# Side-chain chemistry at a nanobody interface with an archaeal methyltransferase

A surface that mixes greasy side chains with charges of both signs poses a chemical problem: a binder must cover the nonpolar atoms without stranding polar groups away from water. The site studied here was such a surface, built largely from loops and helices. It belonged to a putative ribosomal RNA large subunit methyltransferase H from Archaea, and the binder was a nanobody.

Target sequence (possibly a single domain): MIKIAALGKIRDPHIKAVFEEYVKRLKTSIARVEIETVKDGKRLLKRLKKEDLVVVLDREGSCLSSVELAGFIREHMLTRDILFIIGGPEGLDEDLLKRADHRLSLSKMTFTSQMTCLILIEQLYRAFTIIKGGSYHR

Starting nanobody: QVQLQESGGGLVQAGGSLRLSCAASGNISSFDFVGWYRQAPGKEREFVAGILYGNLIYADSVKGRFTISRDNAKNTVYLQMNSLKPEDTAVYYCAARLESIRRTYWGQGTQVTVSS

Backbone model:
Amino acid sequence: MIKIAALGKIRDPHIKAVFEEYVKRLKTSIARVEIETVKDGKRLLKRLKKEDLVVVLDREGSCLSSVELAGFIREHMLTRDILFIIGGPEGLDEDLLKRADHRLSLSKMTFTSQMTCLILIEQLYRAFTIIKGGSYHR
Amino acid sequence: QVQLQESGGGLVQAGGSLRLSCAASGNISSFDFVGWYRQAPGKEREFVAGILYGNLIYADSVKGRFTISRDNAKNTVYLQMNSLKPEDTAVYYCAARLESIRRTYWGQGTQVTVSS
């Protein structure tokens, strides 16, 4: 099971529309992905389970290729729930950073939280096509 | 409580074949994931092959050589290993996951040794 917790809303209607297209594609793929907008990190922290694999998206984290991300997901998602946490405009709660099992970077570049959500969902879709052996990834 | 028991490991020459079995004490068709991992000496456990939500998935290193299947009537998962290489030498573990209770079950492992 893959879970995404976003600490902010996607307000741009164009970004939201593309994000929702990838959500739809994921629901019809081999993946089970749950997505939630969370109002604050303290509420999210209280709901985390010890066995959850917590991955914080952080520009200073490990920067993976699409193939490396697929390998990471394949290694962990089959036997654990993976929770990706995306910070809001005010960044990530210190206690969430402390709880994180991994810090992952999508790029050395800085993106808005809305763009980060979009890039993550596209990369998750790509990762599942790599795992299944599909042709979306070249 | 589910128990998983692997069998079918052993010593085989390179280019040979083995068939691993994983017998489950519960209903194998109810698991969201069933599959195989392996661990070579001094290395981390790695994914080999699995059935996730009814879809077959394979590690790149075994694709085309290994085939996973299951027999729901026998509550057994199989791993057919063909064209074996010395690099396939490892302890092979069966794993099964129920997402509804967030529980993963592991077998004790079976040794596969591929000699040159």

All structures and binding effects here were computed, not measured, so however plausible they seem, they remain predictions. Residues are numbered sequentially along each chain, not by an antibody scheme. Every mutation was in the nanobody, whose binding loops are CDR1, CDR2 and CDR3. Each candidate was made from the incumbent, the best design up to that point, and compared with it.

## Y53R

Y53, in CDR2, rested against the target's I30 and R32. Replacing it with arginine was predicted to boost binding greatly, and the candidate became the incumbent.

R53 formed a hydrogen bond to the backbone of target I30, and the nanobody's L52 also gained contact with I30. Arginine is a long, flexible donor, well suited to reaching a backbone carbonyl. That bond and the local repacking probably outweighed the repulsion from target R32 nearby.

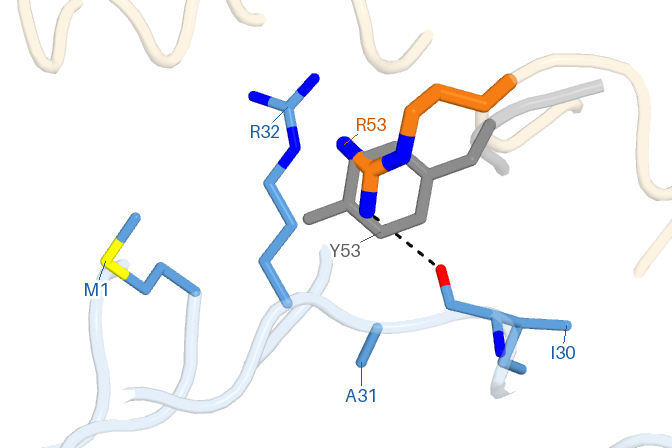
Y53R is shown with target M1, I30, A31 and R32, the old side chain in gray, the new in orange and the target in blue. Only one of the repeated predictions is pictured each time, with dashes for its possible hydrogen bonds; the discussion ignores those that don't recur across predictions.

## N55Y

N55, also in CDR2, touched target I30. With tyrosine there, predicted affinity was lower, and the incumbent stayed.

The ring kept the I30 contact and reached target K132, while the nanobody's E99 gained a hydrogen bond to the backbone of target M1 but approached the like-charged target D81. That repulsion may have contributed, although the contacts offered no clear explanation.

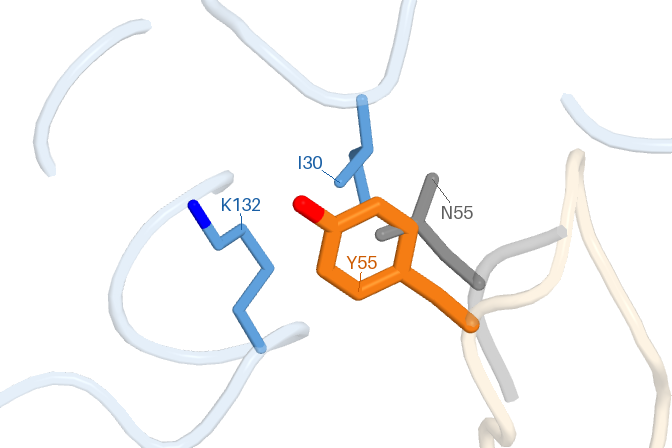
N55Y is shown with target I30 and K132.

## N55D

The same asparagine beside target I30 became aspartate, similar in shape but negatively charged. The predicted effect was negative, so N55 was retained.

D55 still touched I30 and formed a salt bridge with target K132. An exposed ion pair may not repay the cost of stripping water from a carboxylate next to a nonpolar side chain.

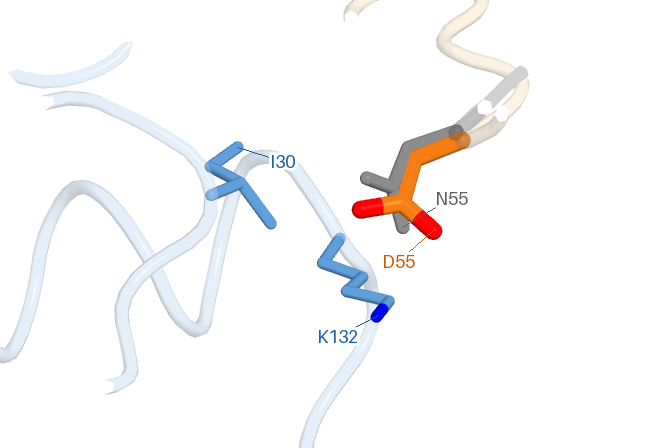
N55D is shown with target I30 and K132.

## Y58F+A95M

Y58 in CDR2 only grazed target R74, and A95 in CDR3 only grazed target T79. Together these mutations were predicted to diminish binding sharply, and both were discarded.

F58 remained marginal, while M95 reached target L78. However, the nanobody's F33 lost target T79, its F47 lost target L78, and its Y37 lost a hydrogen bond to the backbone of target E75. The bulkier methionine may have crowded these neighbors, but neither mutation was tested alone.

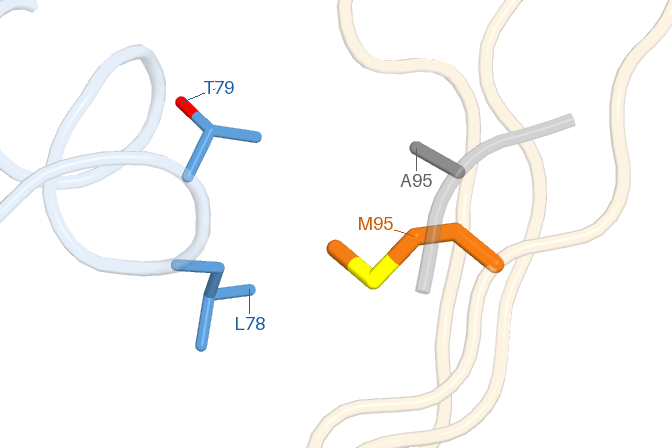
A95M is shown with target L78 and T79.

## T104I

T104, in CDR3, lay against target T79 and hydrogen-bonded to its backbone. Isoleucine gave a much lower predicted affinity and was not kept.

I104 made only glancing contact with target L78 and T79. Despite new contacts elsewhere, the nanobody's Y37 and R53 lost their bonds to the target backbone. Isoleucine is branched like threonine but larger and lacks the hydroxyl, which apparently helped to position the wider interface.

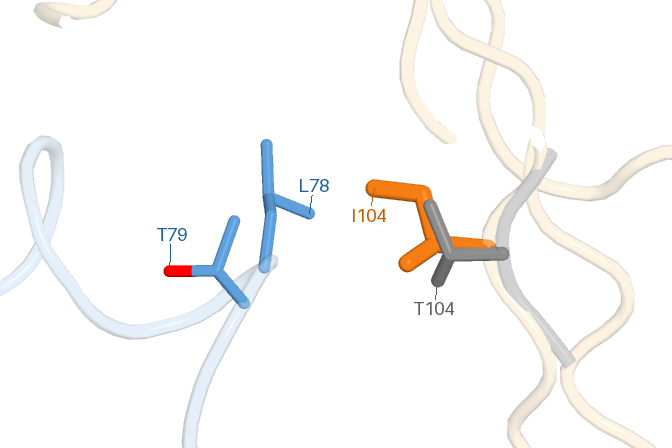
T104I is shown with target L78 and T79, with the old binder laid onto the new pose.

## R53S+I57Y

In CDR2, R53 bonded to the backbone of target I30, and I57 leaned on target R74 and I131. The predicted effect of this pair was strongly negative, leaving the incumbent in place.

The candidate could not be placed reliably on the target, so its contacts were unknown. Serine may have been too short for the backbone bond, or tyrosine too large for its space.

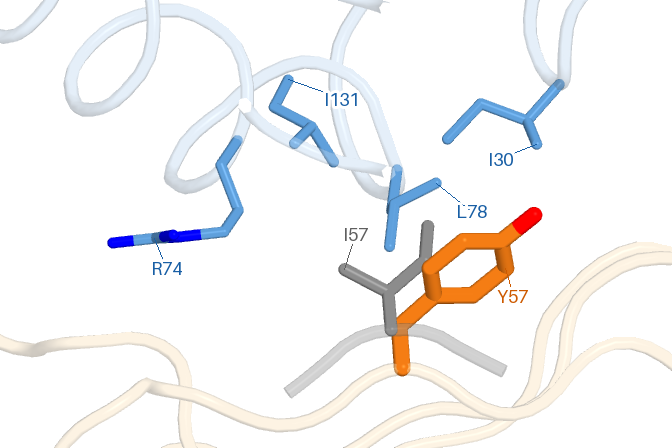
I57Y is shown with target I30, R74, L78 and I131.

## I57L

Here I57, the contact for target R74 and I131, was exchanged for its isomer leucine. Predicted affinity was essentially unchanged, and isoleucine stayed.

L57 settled against target L78 instead. One nonpolar contact seemed able to substitute for another when the side chain kept its size and character.

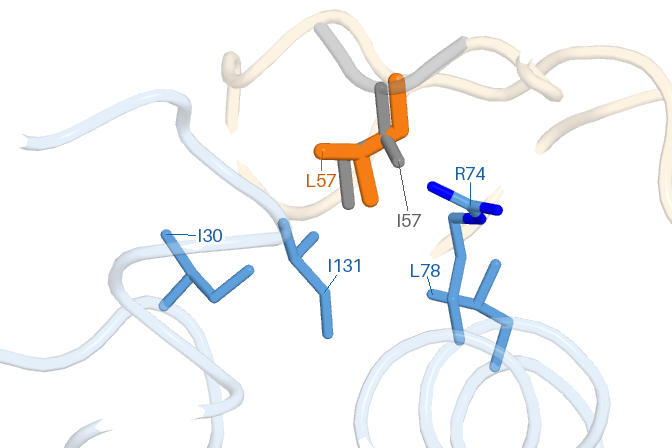
I57L is shown with target I30, R74, L78 and I131.

## L52A+R97S

L52, in CDR2, touched target I30 and L78. R97, in CDR3, lay along target T79 and R80, hydrogen-bonded to the T79 backbone and formed a salt bridge with target D81. Shortening both was predicted to diminish binding severely, and the candidate was dropped.

No dependable binding geometry emerged. Losing nonpolar cover and a charged anchor together was a plausible cause, though their shares could not be separated.

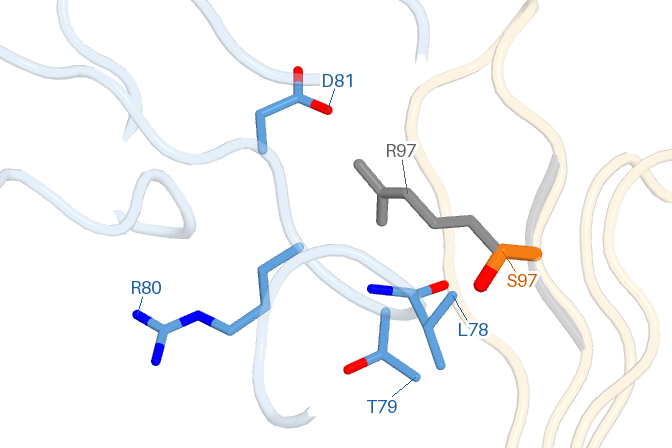
R97S is shown with target L78, T79, R80 and D81, with the variant laid onto the earlier design's pose.

## E99S

In the incumbent, E99 of CDR3 formed a salt bridge with target R32. Serine was predicted to diminish binding, so glutamate remained.

S99 had no lasting contact with the target. It presumably lacked both the reach and the charge to engage this basic patch.

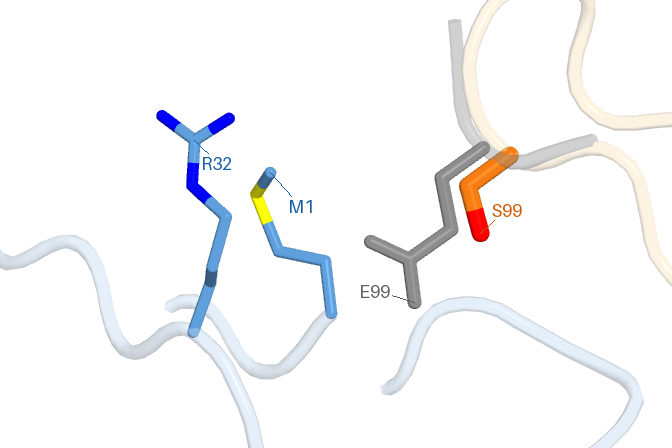
E99S is shown with target M1 and R32.

## D32S+T104I

The nanobody's D32, in CDR1, also paired with target R32, while its T104 held the backbone of target T79. Predicted affinity was far lower with both mutated, and neither change was carried forward.

The modelled complex was too uncertain to interpret. Because T104I alone had already carried a large predicted penalty, this candidate said little about D32S.

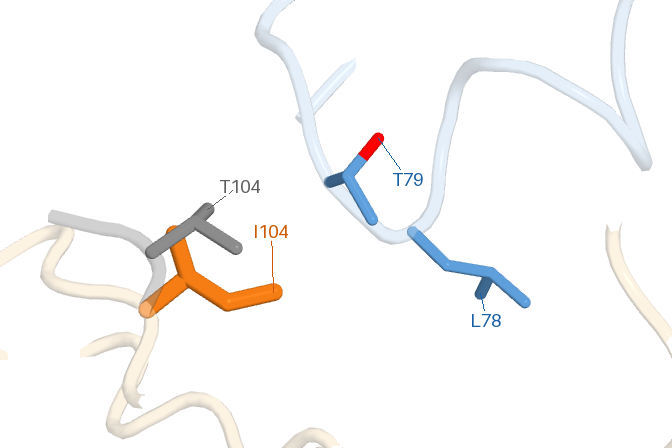
T104I is shown with target L78 and T79.

## E99L+R102K

In CDR3, E99 paired with target R32. R102 formed salt bridges with target D52 and D81, touched target K49 and sat near target K3. The combination had a large negative predicted effect and was set aside.

L99 merely brushed target M1. K102 kept the D81 bridge and remained near K3 but lost D52, and the nanobody's R53 lost its backbone bond. Lysine's single amino group probably spans neighboring acids less well than arginine's broad guanidinium, but the missing glutamate could also have contributed.

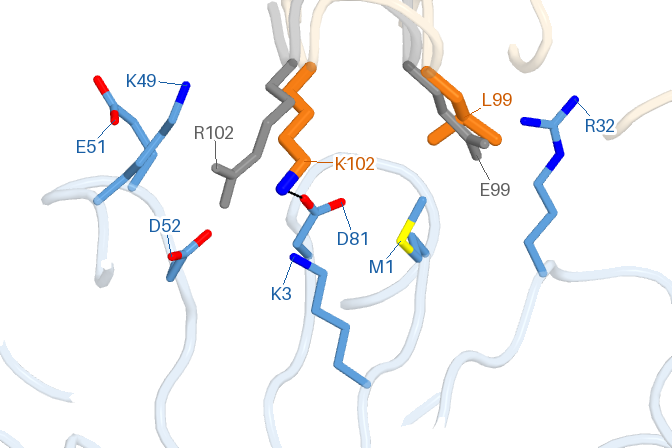
E99L+R102K is shown with target M1, K3, R32, K49, E51, D52 and D81.

## D32L

This candidate changed only the nanobody's D32, a salt-bridge partner of target R32. Leucine was predicted to diminish binding substantially, and aspartate was kept.

L32 found no stable partner on the target. The ion pair was gone with no nonpolar contact in exchange, which suggested that charge mattered here, perhaps also to offset the nanobody's R53.

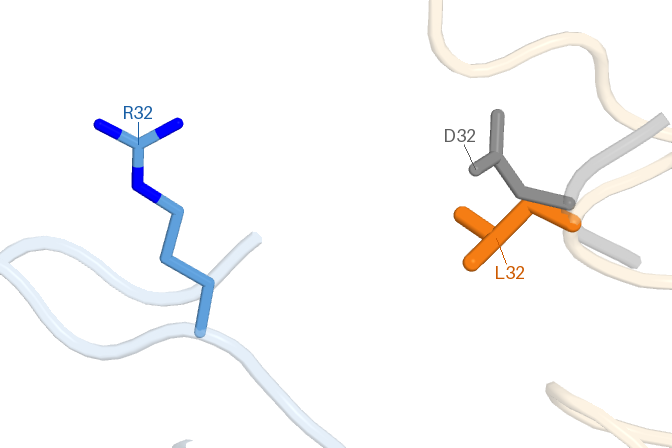
D32L is shown with target R32.

## L52V+R102Y

L52 covered target I30 and L78, and R102 bridged target D52 and D81. With valine and tyrosine in their places, predicted affinity was much lower, and the incumbent stood.

The prediction yielded no trustworthy arrangement of the partners. Valine has less reach than leucine, and tyrosine cannot form salt bridges, so either could have been responsible.

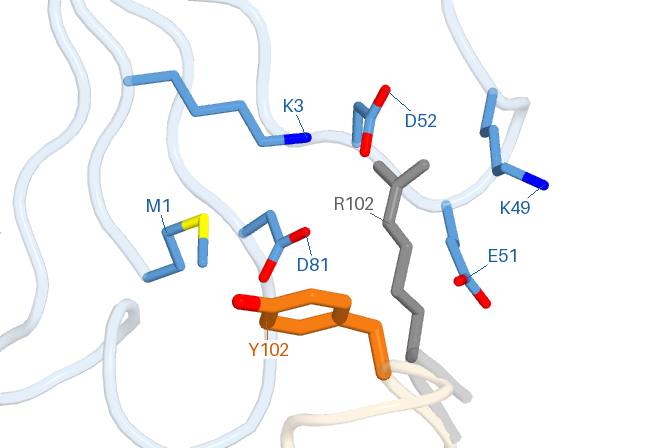
R102Y is shown with target M1, K3, K49, E51, D52 and D81, with the variant laid onto the earlier design's pose.

## L98D

L98, in CDR3, had no persistent contact with the target. The predicted effect of aspartate was about neutral, and it was not adopted.

D98 likewise stayed out of contact. Even a drastic chemical change can apparently matter little when a side chain lies outside the interface.

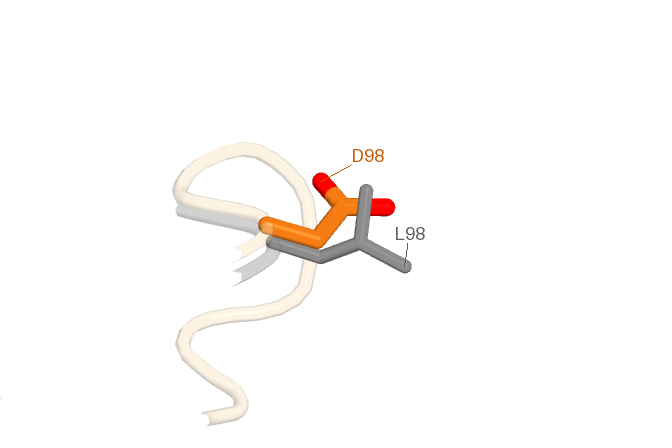
L98D is shown, with no target residue close enough to be drawn.

## L52Y+N55Y

In CDR2, L52 met target I30 and L78, and N55 met target I30. Placing tyrosine at both positions was predicted to boost binding, and this candidate became the incumbent.

Y52 kept leucine's contacts and extended to target A31 and M77, while Y55 touched target I30 and K132. The nanobody's I57 also reached I30, and its E99 bonded to the backbone of target M1. Since N55Y alone had been unfavorable, the gain probably came from the broader ring at 52 or from cooperation between the tyrosines. L52Y was never tested alone.

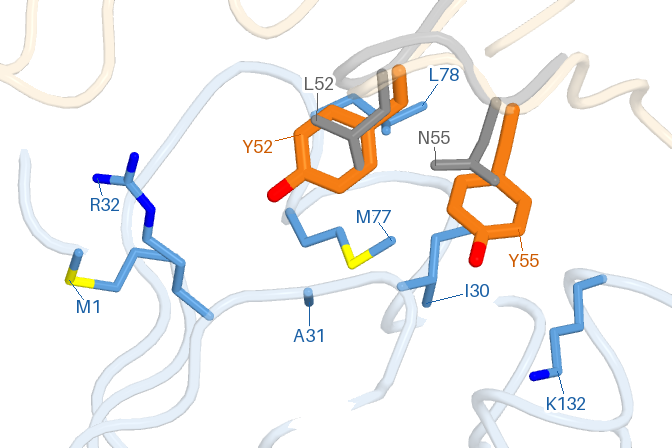
L52Y+N55Y is shown with target M1, I30, A31, R32, M77, L78 and K132.

## Y52E+Y55N

Y52 spanned target I30, A31, M77 and L78, and Y55 touched target I30 and K132. The predicted effect of glutamate and asparagine was strongly negative, so both tyrosines stayed.

E52 touched only L78, N55 made no sustained contact, and the nanobody's R53 and I57 lost their hold on I30. Asparagine at 55 had served in earlier incumbents, so the likelier cause was a carboxylate facing a nonpolar patch.

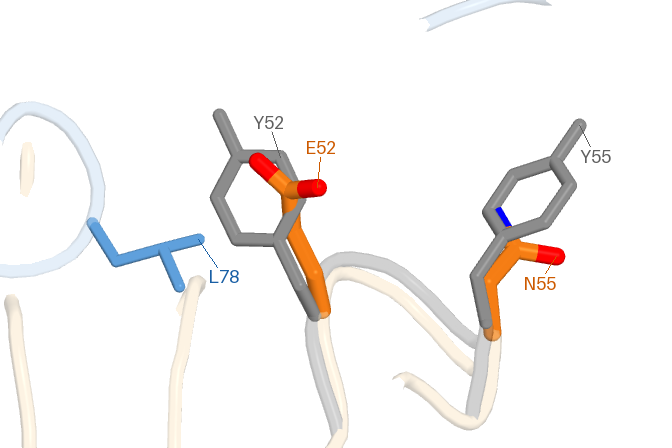
Y52E+Y55N is shown with target L78, with the old binder laid onto the new pose.

## I57A

I57 now contacted target I30, R74 and I131. Trimming it to alanine left predicted affinity far lower, and the incumbent was retained.

A57 scarcely reached target R74. Given that leucine had been tolerated earlier, this position seemed to need nonpolar bulk more than one exact shape.

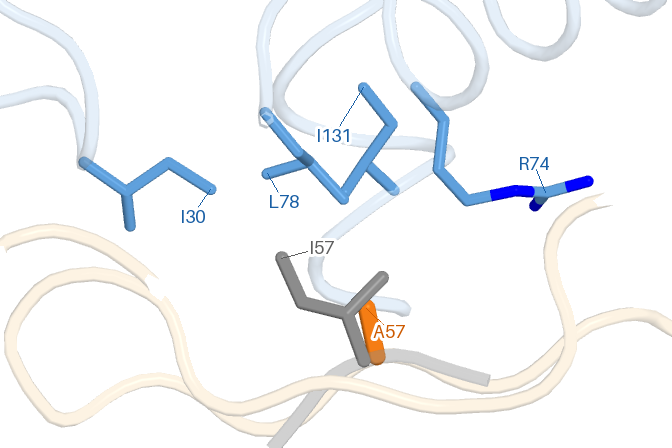
I57A is shown with target I30, R74, L78 and I131.

## The resulting design

The best design overall carried L52Y+Y53R+N55Y. Its predicted affinity was much higher than that of the starting nanobody, and its interface was modelled with confidence.

Final nanobody: QVQLQESGGGLVQAGGSLRLSCAASGNISSFDFVGWYRQAPGKEREFVAGIYRGYLIYADSVKGRFTISRDNAKNTVYLQMNSLKPEDTAVYYCAARLESIRRTYWGQGTQVTVSS

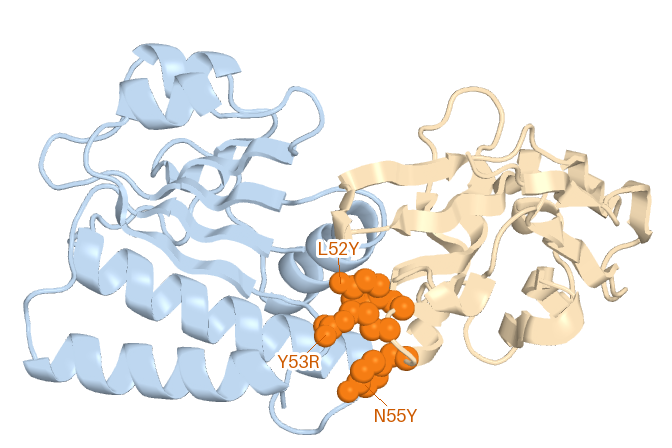
The whole final complex is shown with the target in pale blue, the binder in pale orange and side chains differing from the start as orange spheres.

## What this target wants from a binder

In CDR2, the predictions favored broad cover of the patch around target I30, M77 and L78. That meant tyrosine at nanobody position 52, together with tyrosine at 55, and a bulky aliphatic residue at 57. Arginine at 53 supplied a hydrogen bond to the target's I30 backbone.

In CDR3, they favored a small hydroxyl-bearing residue at 104 for the backbone of target T79. Arginines at 97 and 102 paired with target D81, and the one at 102 also with target D52, although both were changed only alongside other mutations. Acids were preferred at nanobody positions 32 and 99, near target R32 and M1, even though the final model no longer showed their salt bridges to R32.

The nanobody's F33 and framework residues Y37, F47 and W106 enclosed target L78 and T79, and its D60 paired with target R74, but none was varied.

The predictions argued against shrinking position 57, replacing the polar groups at 32 or 104 with greasy ones, and putting acids at 52 or 55. Added bulk at 95 was also suspect. A new contact was no guarantee of higher predicted affinity, particularly when established backbone hydrogen bonds were lost with it.